Side-chain replacements in a minibinder for NrdR

The target is the transcriptional repressor NrdR: MKCPYCDHTDTRVSDSRESKDQTSIKRRRECQNCEKRFSTYEKVLKLDLEVRKSNGQIEEFNIQKIKRSLLKACEKRPITLEQIENVLDGVLKDLKKVKEDHIPTDAIGKFVLKNIKDLDEIAFLKYAIVHNNYSSMNDFMKEIDKIKDFKGITYRRKPQKKCD

The starting minibinder is: QPPPMVRVEVNGRGWIDVPADTSDEDVWRRILRAHENGLPLDPDVADIMREMLRRLAERRRRQ

The predicted pose of the binder on its target:
């Protein structure tokens, strides 16, 4: 590390102490050129993503929260844990492309839905119901109509001719 | 009595008959009731239908 006084690059750690919660390290350093001492502060860099919730509250991105929601949506579906991890990997790839410091919660939901749509249509709908907060049956039925070849809850109203 | 009946085909193989003026929400309630009585329906589809109906009922209670 470069000395802040003389710009010499040979500086050595003489003491290190962890913070009380063990999330950071304070180091005492000595320049090998000018012999001046200084302190540095080190912490684990986390993924630089924050989530803005619908109420405006900001929190750290938590992949385990998404995994728990996926496990619930995939409950009783023929979906392996490996397939769930692949969905999570796809979501992470989409999030890293955004290049912003904060992400609305609904954007995360859209990435999740994008990555599960071709995997299982039931899991897709289970996740959508929880995260899209549909205001009417009509709004939800429009979402179902976007799923090609879905037969689970699609129905047709046909006139019935009565026979005696 | 007066409304004509229409057939609602479910899951490609089942059906129910409802009055033509039945709302989509009431059609879903009738499908779930028929399922309790033997109409074939994927259990996860039934869970989706129940959950959506539950959420709509909660929304109306708050209004």
């Amino acid at each position: 590390m470069k000395c802040p006084y003389c710009d010499h690059t040979d500086t050595r750690v003489s003491d290190s102490r962890e913070s009380k919660d063990q999330t950071s390290i304070k180091r005492r350093r000595e320049c090998q050129n000018c012999e001046k001492r200084f302190s540095t502060y080190e912490k684990v860099l986390k993924l630089d993503l924050e989530v803005r919730k619908s109420n405006g509250q900001i929190e750290e991105f938590n992949i385990q929260k998404i995994k728990r929601s996926l496990l619930k949506a995939c409950e009783k579906r023929p979906i392996t844990l490996e397939q769930i991890e692949n969905v999570l990997d796809g979501v992470l790839k989409d999030l890293k492309k955004v290049k912003e410091d904060h992400i609305p919660t609904d954007a995360i939901g859209k990435f999740v839905l994008k990555n599960i749509k071709d995997l299982d249509e039931i899991a897709f709908l289970k996740y959508a119901i929880v995260h899209n907060n549909y205001s009417s049956m009509n709004d939800f039925m429009k979402e179902i109509d976007k799923i090609k070849d879905f037969k689970g809850i699609t129905y047709r109203r046909k006139p019935q001719k009565k026979c005696d | 009595q007066p409304p004509p009946m229409v057939r609602v085909e479910v899951n490609g193989r089942g059906w129910i008959d409802v009055p033509a003026d039945t709302s989509d929400e009431d059609v879903w309630r009738r499908i779930l009731r028929a399922h309790e009585n033997g109409l074939p329906l994927d259990p996860d589809v039934a869970d989706i239908m129940r959950e959506m109906l539950r959420r709509l009922a909660e929304r109306r209670r708050r209004q």

All structures and binding effects here are computed rather than measured, and may be mistaken.

What happens when the binder's second helix takes the replacement R59G? Predicted binding is about the same, so the starting design stays. R59 hydrogen-bonds to target N133 and rests against S135, while glycine makes no lasting contact. Binder M5 also loses its backbone hydrogen bond to target Q160. These contacts appear dispensable.

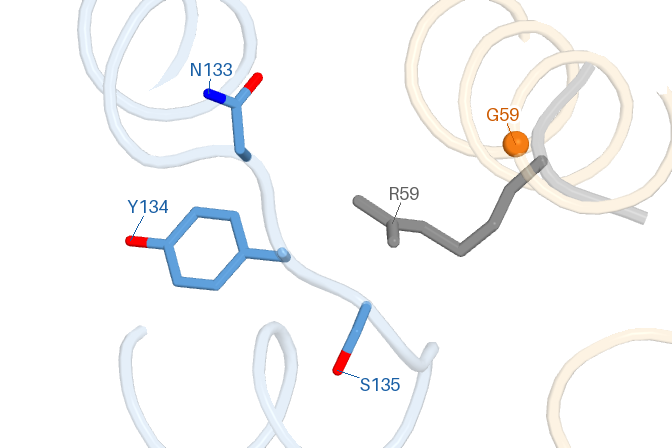
R59G is shown with the old side chain in gray, the new residue in orange and target N133, Y134 and S135 in blue. Here and below, any dashes link polar atoms that lie close in one sampled model; a bond that most other predictions lack is treated as absent in the text.

How does V8D, in the binder's first strand, fare? The calculation has no real preference, and the starting design remains. Valine lies against target Y155, but the charged aspartate has no steady partner, and the binder shifts. Binder M5 and R7 lose backbone bonds to target Q160 and K158, while binder R13 reaches target K151 and binder W15 meets target T154 and R156. The gains may offset the losses.

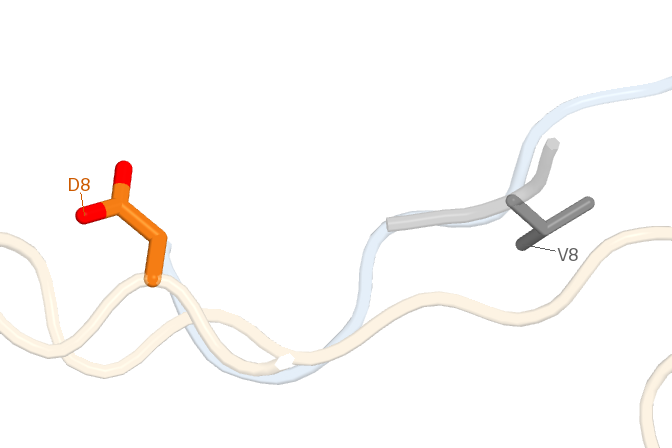
V8D is shown with the old binder overlaid on the new pose and no target residue near enough to draw.

What does M52Y do in the second helix? It is predicted to weaken binding and is dropped. Methionine nestles among target I129, Y134, M137 and F140, whereas tyrosine keeps only M137 and F140. Nearby, binder L53 leaves target M137 and binder L56 leaves target S136. A rigid ring probably fits this hydrophobic patch less well than a flexible chain.

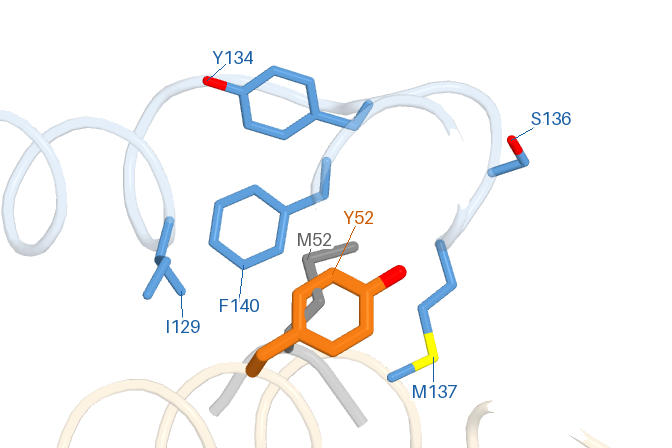
M52Y is shown with target I129, Y134, S136, M137 and F140.

What about G12E, in a binder loop? The calculation favors it, making this candidate the best design so far. Neither residue touches the target steadily. Elsewhere, binder V45 gains target F150 and binder E25 leaves target M137. Glutamate might restrict the loop's flexibility, but the contacts do not explain the gain.

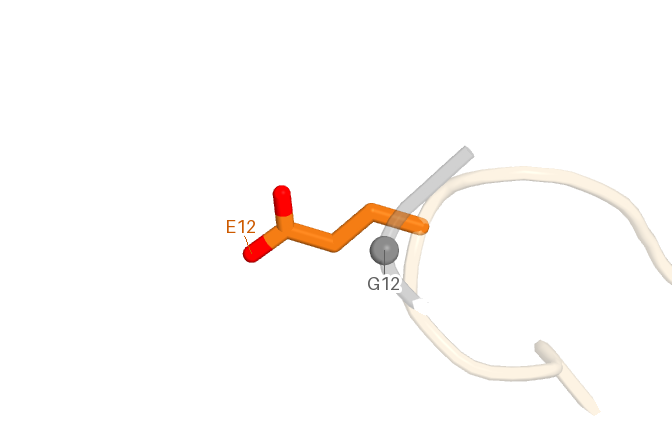
G12E is shown with no target residue within drawing range.

With E12 in place, how does E9L affect the first strand? Binding is predicted to weaken, so E9 stays. Leucine preserves the backbone hydrogen bond to target R156 and still lies against K158, but cannot form glutamate's salt bridge with that lysine. Binder W28 also loses target M141. The missing charge pair is the likely cost.

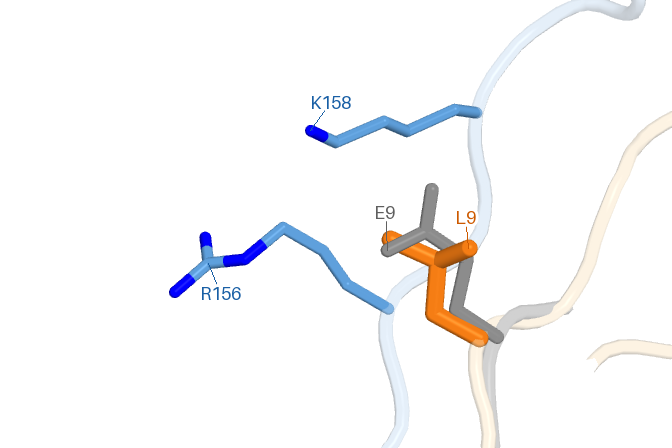
E9L is shown beside target R156 and K158.

How does the second helix respond to M52N? This candidate is strongly disfavored by the calculation and is set aside. Methionine's contacts with target I129, Y134, M137 and F140 give way to a complex that cannot be modelled reliably. A short, polar amide is presumably a poor filling for a hydrophobic site.

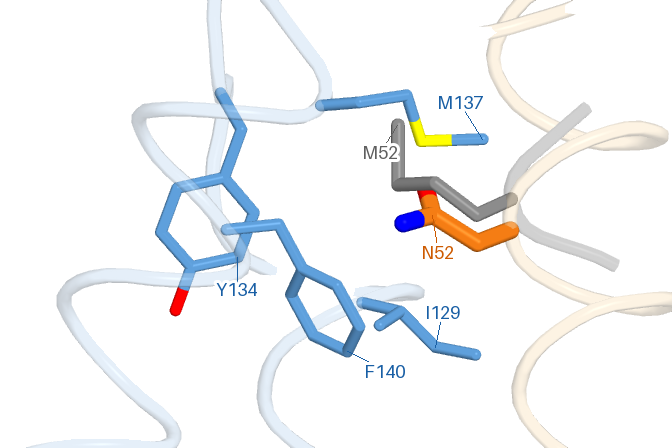
M52N is shown with target I129, Y134, M137 and F140.

What does M52Y do alongside E12? It is again predicted to weaken binding, and methionine stays. Tyrosine touches target I129, M137 and F140 and hydrogen-bonds to the backbone of Y134. However, binder L53 and L56 both lose target M137, and L56 also loses S136. The new bond apparently cannot compensate for disturbing the neighbors.

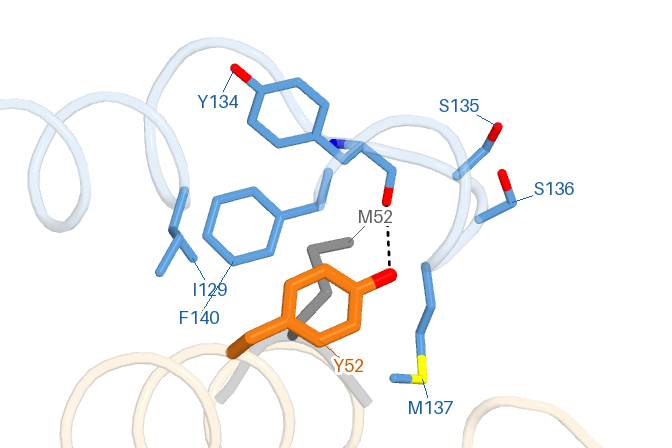
M52Y is shown among target I129, Y134, S135, S136, M137 and F140.

And L56N, one helical turn further along? Predicted binding weakens sharply, and the replacement is discarded. Leucine covers target S135, S136 and M137, but with asparagine the binder has no dependable placement. Despite the nearby serines, this spot seems to need a nonpolar side chain, perhaps to shield M137.

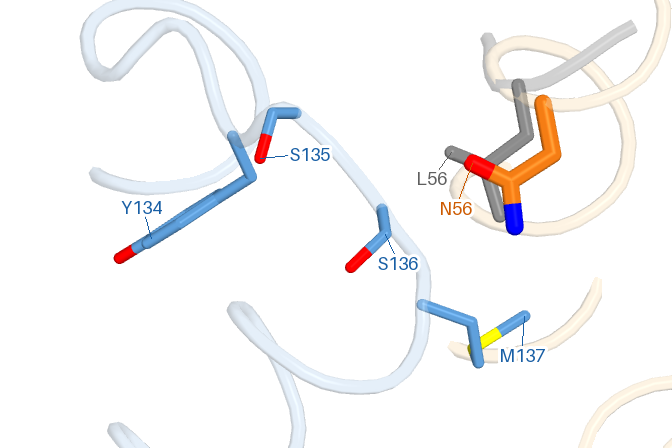
L56N is shown with target Y134, S135, S136 and M137.

What follows from V6N in the first strand? It is predicted to strengthen binding and joins G12E in the best design so far. Valine touches target P159, whereas asparagine lies against K158, and binder I31 gains target Y155. A polar amide may suit this lysine- and arginine-rich target strand better, although it forms no steady hydrogen bond there.

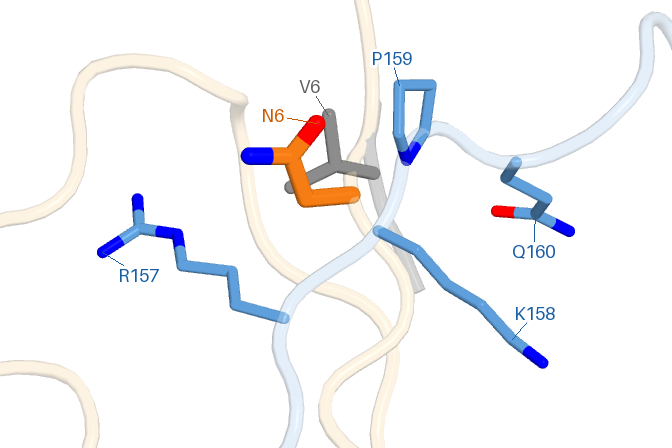
V6N is shown beside target R157, K158, P159 and Q160.

How does D21E fare in the loop before the binder's first helix? The calculation disfavors it, so D21 stays. Neither acid contacts the target steadily. Binder E25 gains target M137 and binder W28 gains target F140 and I144, but binder W28 and I31 leave target Y155, and binder V10 loses its backbone bond to target T154. The longer side chain may act indirectly, by altering the loop.

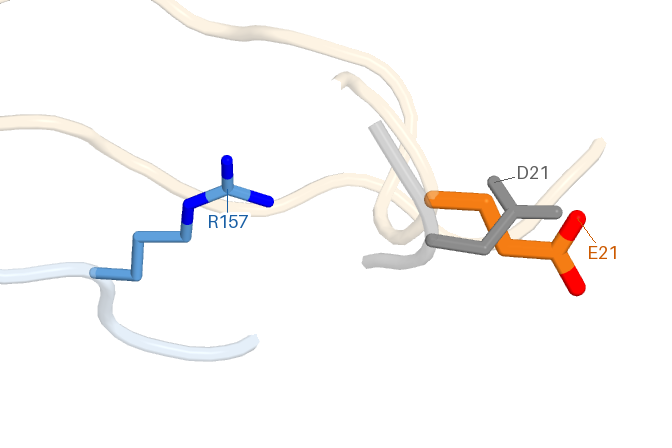
D21E is shown near target R157.

What about its loop neighbor, with A20D? Weaker binding is predicted, and alanine is retained. The backbone of A20 hydrogen-bonds to target R157, while aspartate only grazes that arginine. Binder W28 again trades target Y155 for F140 and I144, and the bond from binder V10 to target T154 disappears. An opposite charge nearby does not guarantee a salt bridge.

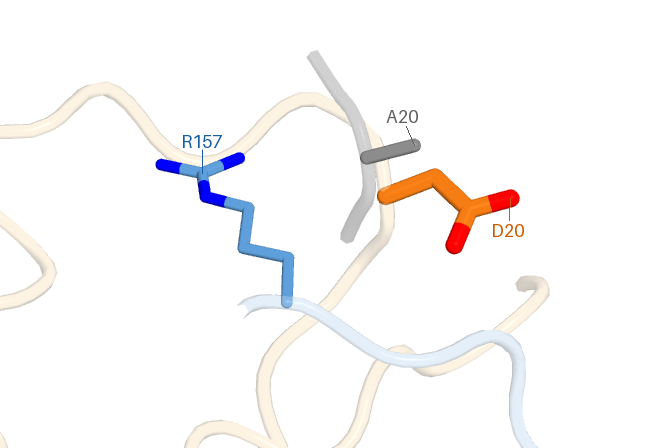
A20D is shown near target R157.

How does the longer acid, A20E, compare with alanine? It too is disfavored by the calculation and left behind. Glutamate merely brushes target R157, forfeiting alanine's backbone bond, and binder E9 and V10 lose their backbone bonds to target R156 and T154. Both acids suggest that a small, neutral residue better positions this loop's backbone.

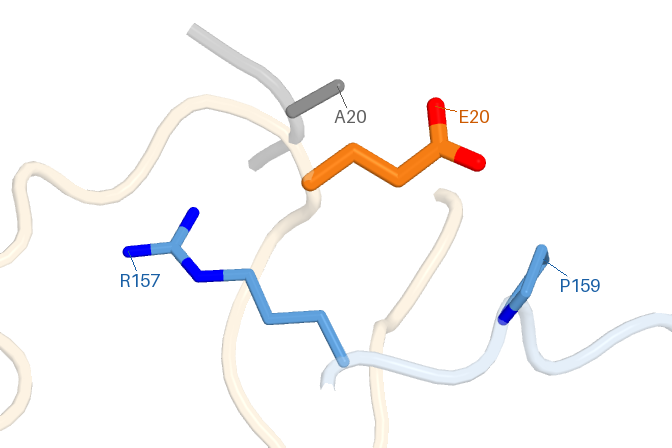
A20E is shown with target R157 and P159.

What does M52Y do with both N6 and E12 present? It is predicted to weaken binding greatly, so M52 remains. Tyrosine keeps target M137 and F140 and hydrogen-bonds to the backbone of S136, but gives up I129 and Y134. Binder M49 loses target M137 and F140, and binder V10 loses its bond to target T154. In each background, the ring seems to unsettle its surroundings.

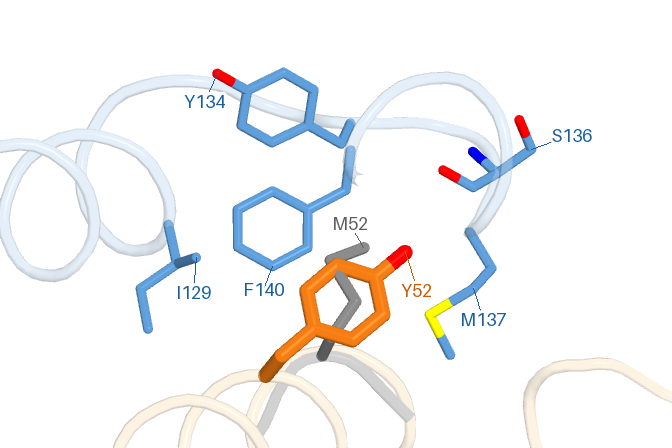
M52Y is shown against target I129, Y134, S136, M137 and F140.

What comes of G14S in the binder's second strand? The calculation favors this candidate, which becomes the best design so far. Neither residue has a steady target partner, yet binder E9 gains backbone hydrogen bonds to target T154 and Y155, and binder V10 gains another to T154. Some side-chain contacts go, including binder I31 with target Y155. Serine may steady the binder's strands and so improve their pairing with the target.

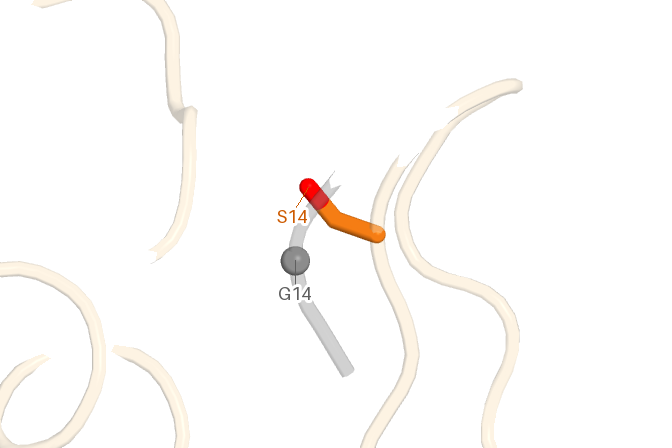
G14S is shown with no target residue near enough to appear.

What happens if N6V now restores valine to the first strand? Predicted binding becomes much weaker, so asparagine stays. N6 lies along target R157 and K158, whereas valine makes only glancing contact with them and Q160. Binder E9 and V10 each lose a hydrogen bond to target T154. As with the forward replacement, asparagine appears to seat this strand better.

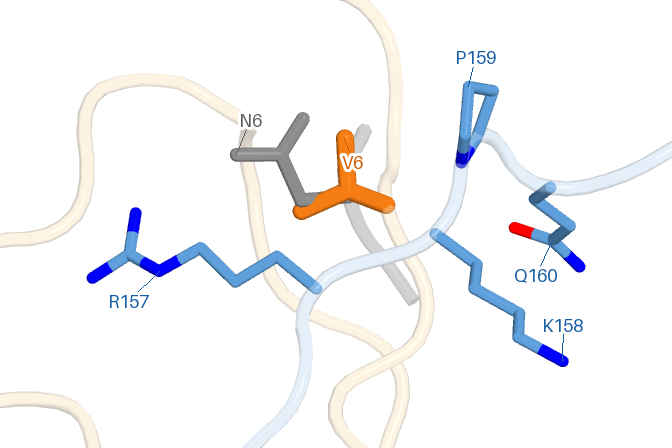
N6V is shown beside target R157, K158, P159 and Q160.

How does N11S, in the same strand, fare? The calculation strongly disfavors it, and N11 is kept. Asparagine only skims target G152 and T154, and serine has no steady contact. Binder N6 leaves target K158, while binder E9 and V10 lose backbone bonds to target R156 and T154. The direct contacts are too slight to explain this, so N11 may instead support the strand's shape.

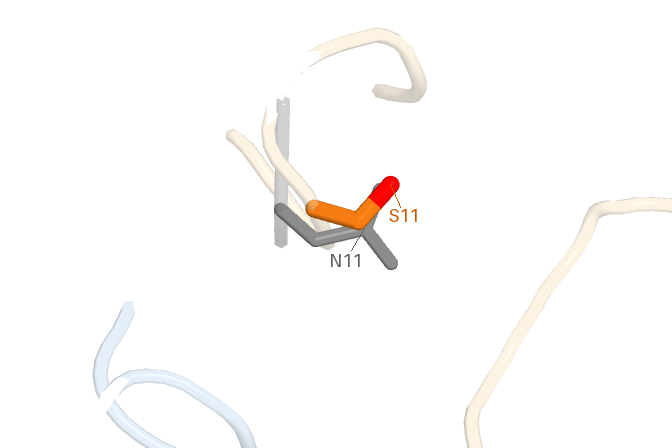
N11S is shown with the old binder superimposed on the new pose and no target residue close enough to draw.

Which design is best overall? It carries V6N + G12E + G14S and is predicted to bind far more strongly than the start, with a confidently modelled interface.

Its sequence is: QPPPMNRVEVNERSWIDVPADTSDEDVWRRILRAHENGLPLDPDVADIMREMLRRLAERRRRQ

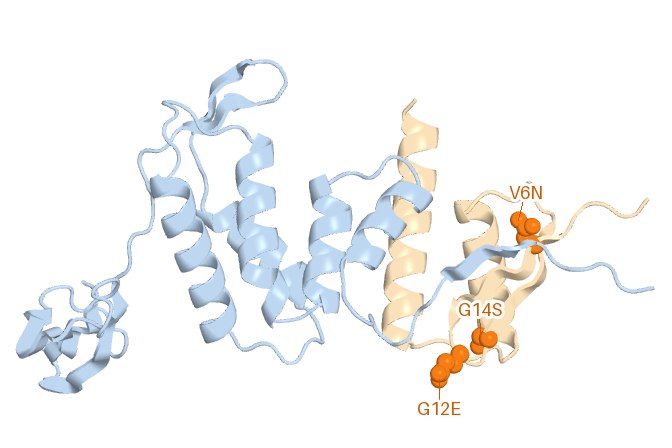
The final complex has the target in pale blue, the binder in pale orange and the changed side chains as orange spheres.

What, then, does NrdR want from a binder? The predictions favor a strand that pairs with the target's backbone from T154 to Q160. On that binder strand, they prefer asparagine over valine at position 6 and over serine at 11, and glutamate at 9 to meet target K158. Just beyond it, E12 and S14 are favored over glycine without steadily touching the target.

The predictions also favor a helix that covers target I129, Y134, M137 and F140, with flexible, hydrophobic M52 and nonpolar L56 close by. Binder W28, I48 and M49 extend this hydrophobic surface, and binder D24, D42 and D44 form salt bridges with target R157, K151 and R77, though none of these binder positions was varied. Binder V8 and R59 seem more forgiving, at least in the starting design. The replacements to avoid, by the calculation, include tyrosine or asparagine at 52, asparagine at 56, leucine at 9, an acid at 20 and the longer acid at 21.